Designing a minibinder against CheD

The target is the probable chemoreceptor glutamine deamidase CheD from Oceanotoga: MEVINTFFVKPGVIFFSEEPYKISTVLGSCVSIAMWDFKNKWGGMNHYMYPHEFKHTKIPDSKIGEKAIIQLYKIMIKHDSDKNNIIANVSGGSNNQELSPYISNENVKIAFKILKDLNIEILKNYTGGNRGKKVIFNNYTGEYIVDNISEWK

The starting binder has 70 residues: MNVKVKIDRERGIHEAIVEVPEKNGKVIIVIINPEDMDPKEAVQIKGGERAKKLKRKILEAIDKAKRENP

The two are predicted to dock like this:
Amino acid sequence: MEVINTFFVKPGVIFFSEEPYKISTVLGSCVSIAMWDFKNKWGGMNHYMYPHEFKHTKIPDSKIGEKAIIQLYKIMIKHDSDKNNIIANVSGGSNNQELSPYISNENVKIAFKILKDLNIEILKNYTGGNRGKKVIFNNYTGEYIVDNISEWK
Amino acid sequence: MNVKVKIDRERGIHEAIVEVPEKNGKVIIVIINPEDMDPKEAVQIKGGERAKKLKRKILEAIDKAKRENP
């Protein structure tokens, strides 16, 4: 019986592994990018909360989409991934119907913008809606499973 | 197992970049924010004995790096 290694990605955490892991997270208005090197069979995942840095705030780069996506990408390139072998999966950005959807919508938009600028194909897209999501990404096989968990408020 | 920790203090924000293992082994990278979240909560590794050892070594290295870079 083989024990599967797992990592749960909390907000502002970035995890990458050249070893096989099932990498998971839970999302509301936040967005997660999973990057998979399909040739080397490794990858990582983030969980950011804001699309960009706002004036007069001190927010870790790993919580800001326009920076955290680049951080994950640069980790992969530094550790010998070929850009042409990287694909991405995107999830999250759910809207609380009682709050303005601006942040969640912008979190999704920045993911598409940055990944397009990097010329990285998006394979699976589970963004928007009004349900919280649980993500499980197998960085070896590329399997990407997204389940609705509960209506997020 | 050689865990490397870099603490980036730019703009008054601390990011810990954890790199494990070294060149001849497979690499694991974790970025966390120790002032935002307790490293024990942020480093959510589960698995067999190797994974448990890895988590312990990562947490020890972060603690040492924090003491050396107050």

The site includes the target's I14–S17 and N5–F8 strands, the loop around P60, and helical residues such as I75 and H79. The binder's third strand runs alongside target I14–E18. All structures and binding effects here come from computation, not measurement. Each candidate makes several swaps in the baseline, the best binder so far.

Would K26R, I29F and G48K change predicted binding? Binder K26 lies against target E18 and E19, I29 against F16, I75 and H79, and G48 grazes V3 and N5.

Result: Yes, it becomes far weaker. F29 loses target H79, and binder V30 and M37 also lose contacts. The ring may fit poorly, but no swap is isolated.

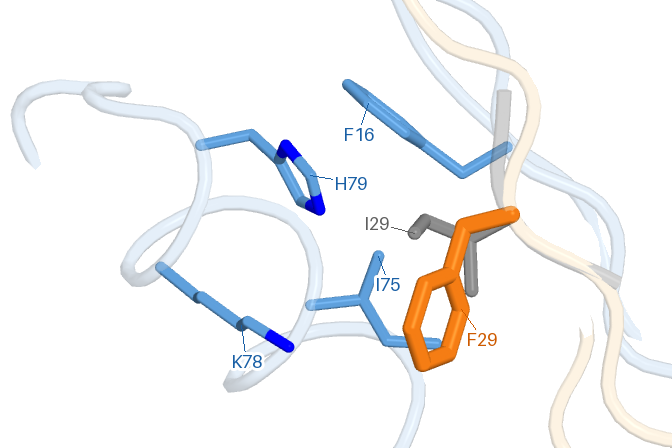
I29F is shown with target F16, I75, K78 and H79, the old side chain gray, the new orange and the target's residues blue. In every panel, a dashed line is a polar contact in that particular model; only those that persist from model to model count as bonds in the text.

What do I29W and I45F do to affinity? Binder I29 rests on target F16, I75 and H79, and loop residue I45 on target F7.

Result: Predicted affinity is about unchanged, so the baseline stays. Both rings keep the old partners, with W29 adding target K78 and F45 adding target F15 and Y21. There appears to be room for bulk, with no net reward.

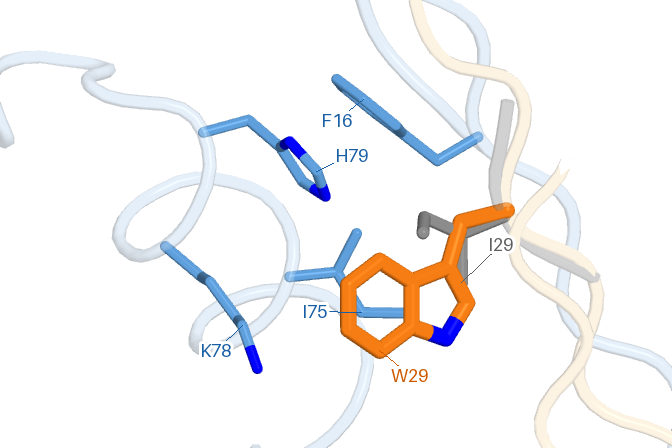
I29W is shown with target F16, I75, K78 and H79.

Is the E15T, E41D, G48P candidate stronger or weaker? Binder E15, in the second strand, hydrogen-bonds to target Q71 and the D61 and S62 backbone. Loop residue E41 forms a salt bridge with target K10, and G48 grazes target V3 and N5.

Result: Stronger, by prediction, and it becomes the baseline. T15 has no lasting contact, D41 only brushes target K10, and P48 rests on target V3. Removing a negative charge beside target D61 may outweigh the lost bonds, though proline could also help by stiffening its loop.

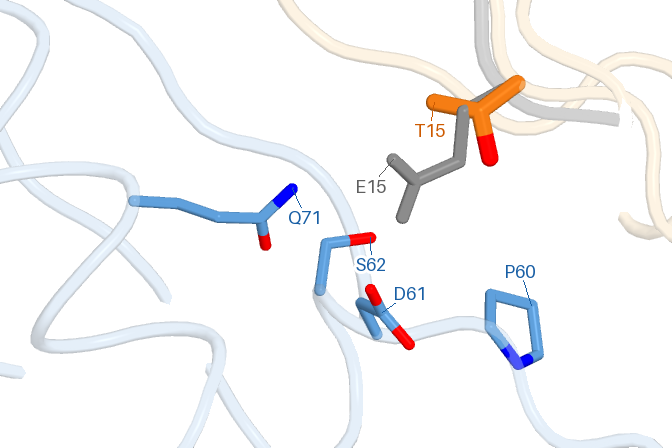
E15T is shown with target P60, D61, S62 and Q71.

Are K23L, V27L and I32S deleterious? Binder K23 has no regular partner. In the third strand, V27 pairs backbones with target E18 and touches target H79, while I32 covers target V13.

Result: Yes, severely, in the prediction. Binder K26 takes over the pairing with target E18, L27 moves to target F15, S17 and Y21, and S32 to target P60 and S62. The strand seems to have slipped by one residue, giving its side chains less suitable neighbours.

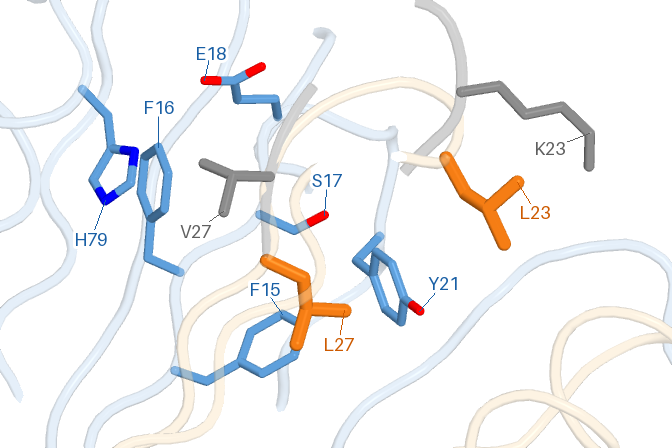
V27L and K23L are shown with target F15–E18, Y21 and H79.

Would K26L, I32T and P48V alter binding? Binder K26 meets target E18 and E19, I32 meets V13, and P48 meets V3.

Result: Yes, it is modelled as far weaker. The binder shifts, with L26 pairing with target E18, T32 moving to target P60, and V48 disengaged. Losing a positive charge beside two glutamates, or a hydrophobic anchor at 32, could let the strand slide.

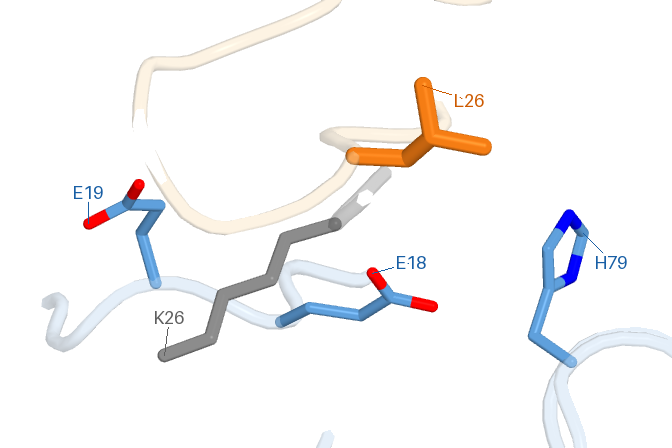
K26L is shown with target E18, E19 and H79.

What do V27L and A42L do to affinity? Binder V27 sits against target E18 and H79, and loop residue A42 skims target F7 and V13.

Result: They lower predicted affinity sharply. The binder repositions, L27 lands on target F15 and S17, and L42 finds no partner. Leucine may hold this strand in register less well than the beta-branched valine, though A42L could share the blame.

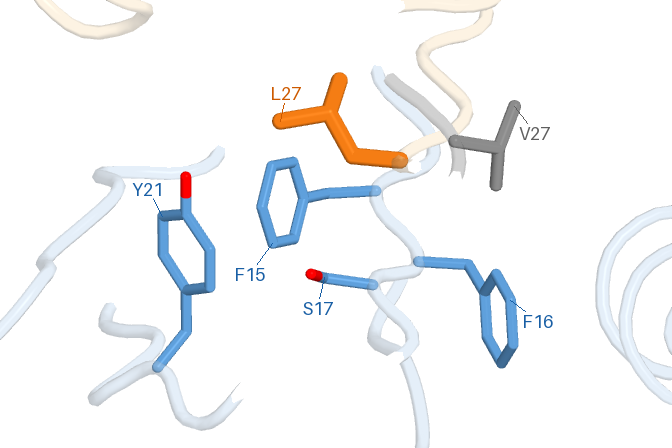
V27L is shown with target F15, F16, S17 and Y21, the old binder overlaid on the new pose.

Is the E10N, I32L, Q44E candidate stronger or weaker? Binder E10 grazes target D61, I32 covers target V13, and Q44 pairs backbones with target F8 while touching target K10.

Result: Neither, it is predicted to be on par and is not kept. N10 hydrogen-bonds to target D61 and E44 forms a salt bridge with target K10, but L32 only skims target G12 and V13. The polar gains may offset looser packing.

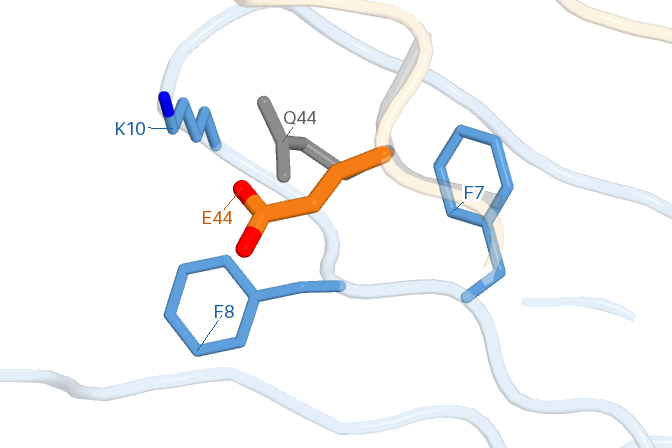
Q44E is shown with target F7, F8 and K10.

Are E10P, D36Y and V43S deleterious? Binder D36 forms a salt bridge with target K63, while E10 and V43 lightly touch target D61 and F7, respectively.

Result: Yes, computed binding falls steeply. The binder moves, and neither Y36 nor S43 holds the target. Proline may distort the first strand, or the two loop swaps may remove useful support.

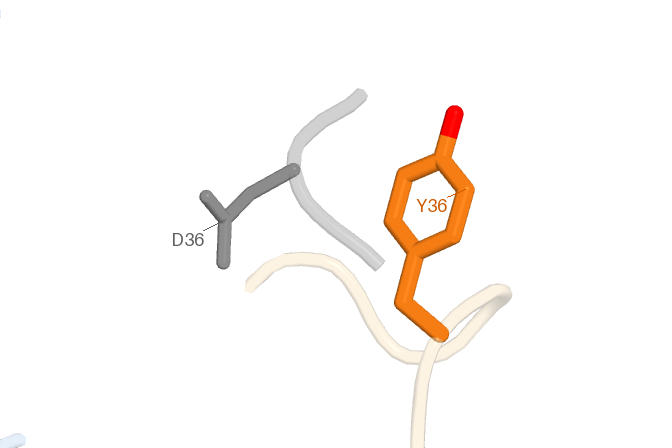
D36Y is shown with the old binder overlaid on the new pose and no target residue near enough to draw.

Would V27L, V30R and M37Q change binding? Binder V27 contacts target E18 and H79, V30 lies against target F7 and F15, and M37 against target K10.

Result: Yes, it is predicted to be far weaker. The binder cannot be placed reliably, so new contacts offer no explanation. Arginine against two phenylalanines is plausibly costly, but V27L is also suspect.

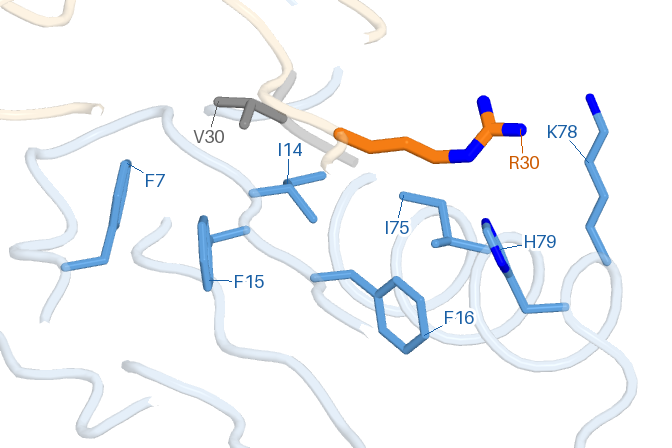
V30R is shown with target F7, I14–F16, I75, K78 and H79.

What do K26R, I32V and D41S do to affinity? Binder K26 lies along target E18 and E19, I32 covers target V13, and D41 brushes target K10.

Result: They leave predicted affinity about the same, and the baseline stands. R26 forms a salt bridge with target E19, V32 retains target V13, and S41 hydrogen-bonds to target K10. Conserving charge at 26 and hydrophobic branching at 32 probably preserves the fit.

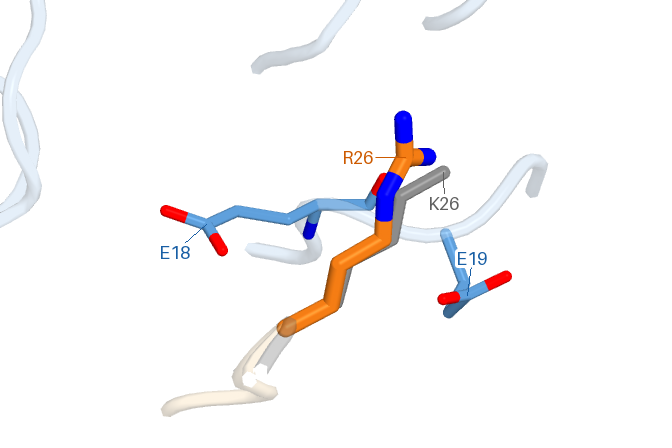
K26R is shown with target E18 and E19.

Is the E22R, D36M, I45K candidate stronger or weaker? Binder E22 grazes target E19, D36 pairs with target K63, and I45 leans on target F7.

Result: Much weaker, as modelled. In a shifted pose, R22 bonds to target E19 and Y21, but M36 and K45 have no stable partners. The new bonds apparently cannot replace the lost salt bridge and hydrophobic contact.

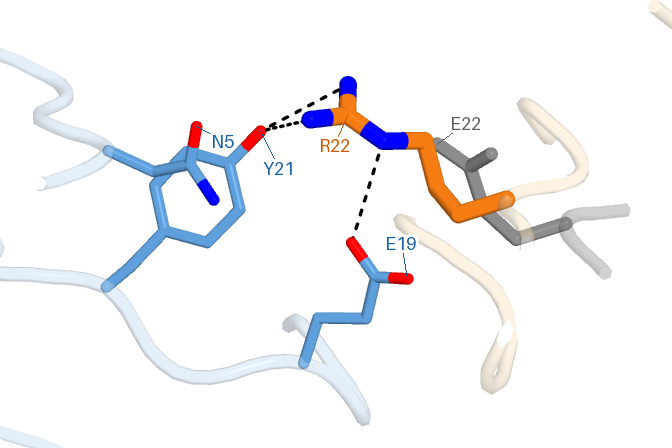
E22R is shown with target N5, E19 and Y21.

Are I13E and V27S deleterious? Binder I13, in the second strand, spans target K58, I59 and P60, while V27 nestles against target E18 and H79.

Result: Yes, predicted binding weakens. E13 retains only target K58, and S27 keeps the backbone bonds to target E18 without the packing. Both polar replacements seem to give up useful nonpolar surface.

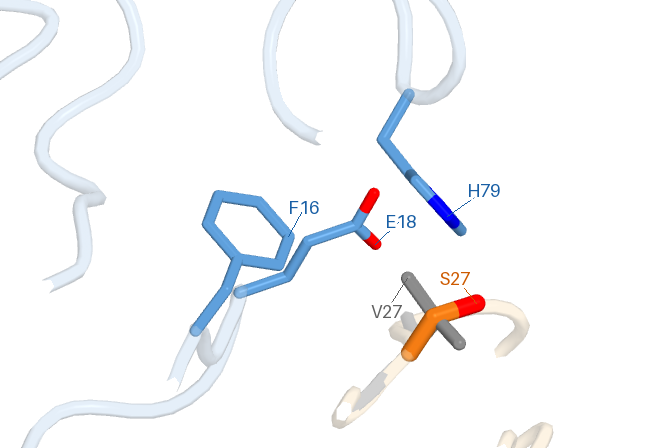
V27S is shown with target F16, E18 and H79.

Would I31N and R50V affect binding? Binder I31 pairs backbones with target I14 and fits against target I14 and I75. Helical R50 has no persistent contact in this baseline.

Result: Yes, it is expected to be far weaker. N31 moves to target G12 and P60, V50 stays uninvolved, and binder V27 loses its pairing with target E18. Asparagine likely suits the hydrophobic patch poorly, displacing the strand.

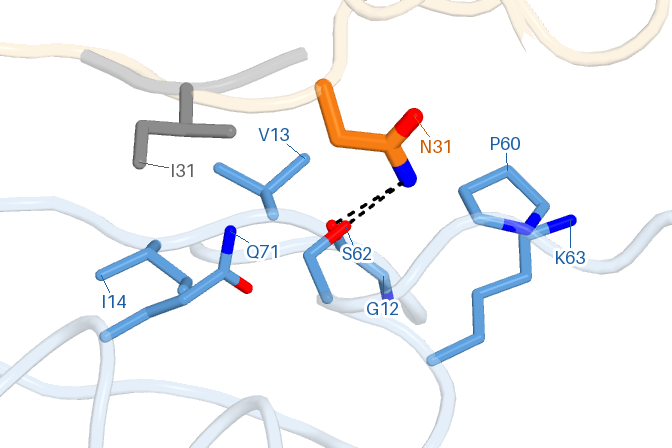
I31N is shown with target G12–I14, P60, S62, K63 and Q71.

What do N33L, D36Q and K46S do to affinity? Binder N33 hydrogen-bonds to target G12 and S62, D36 pairs with target K63, and K46 pairs backbones with target T6.

Result: Computed affinity is essentially unchanged, and the swaps are dropped. The pose shifts and L33 and Q36 lose those bonds, while S46 keeps its backbone pairing. New salt bridges, from binder E19 to target K78 and binder K26 to target E18, may compensate.

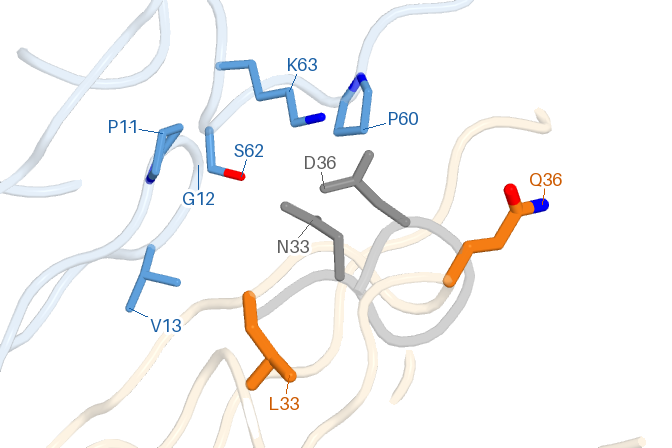
N33L and D36Q are shown with target P11–V13, P60, S62 and K63.

Is the H14R, P21K candidate stronger or weaker? Both old residues sit in the binder's second strand without sustained target contact.

Result: Stronger, in the prediction, so it becomes the baseline. Neither new residue engages the target, so contacts do not explain the gain. Replacing proline, which lacks a backbone NH, might steady the binder's own sheet.

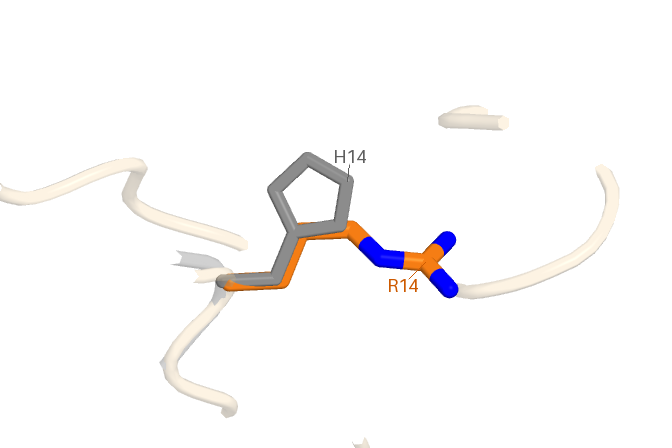
H14R is shown with no target residue near enough to draw.

Are V43T and I45V deleterious? Binder V43 brushes target F7, and I45 rests against it.

Result: Yes, predicted binding drops greatly. Neither new residue holds the target, and binder Q44 loses its backbone pairing with target F8. Even these small changes may remove enough hydrophobic surface to release the loop.

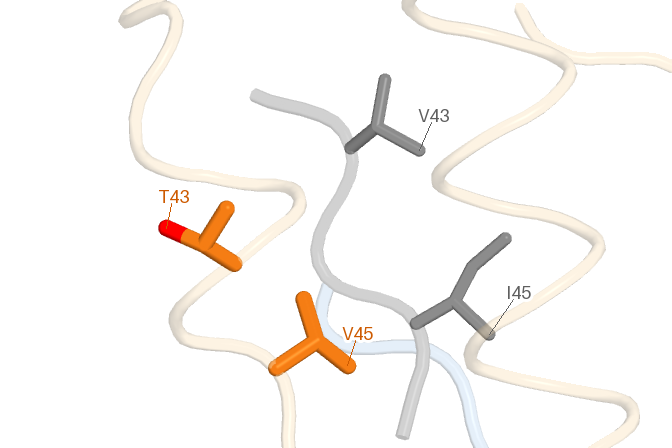
I45V and V43T are shown with the old binder overlaid on the new pose and no target residue near enough to draw.

The best design carries H14R, E15T, P21K, E41D and G48P, and is predicted to bind far better than the start: MNVKVKIDRERGIRTAIVEVKEKNGKVIIVIINPEDMDPKDAVQIKGPERAKKLKRKILEAIDKAKRENP

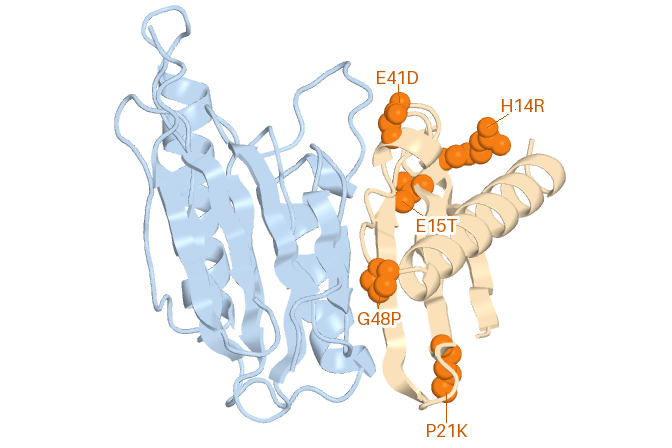
The final complex has the target in pale blue, the binder in pale orange and the changed side chains as orange spheres.

The predictions favor a binder strand held in register, with V27, I29 and I31 pairing backbones with target E18, F16 and I14. Binder positions 27–32 do best with hydrophobic side chains, mostly valine or isoleucine, although tryptophan at 29 and leucine at 32 appear tolerated. Around this core, they favor lysine or arginine at 26 beside the target's glutamates, isoleucine at 13 against target K58–P60, and isoleucine or phenylalanine at 45 against target F7, flanked by backbone bonds from binder 44 and 46.

The favored combinations also remove the binder's acid at 15, near target D61, and its strand proline at 21, though neither swap is tested alone. Extra salt bridges bring no clear predicted gain. With the same caution about grouped swaps, the predictions argue against leucine at 27, polar residues along the hydrophobic strand, and smaller or more polar side chains at 43 and 45.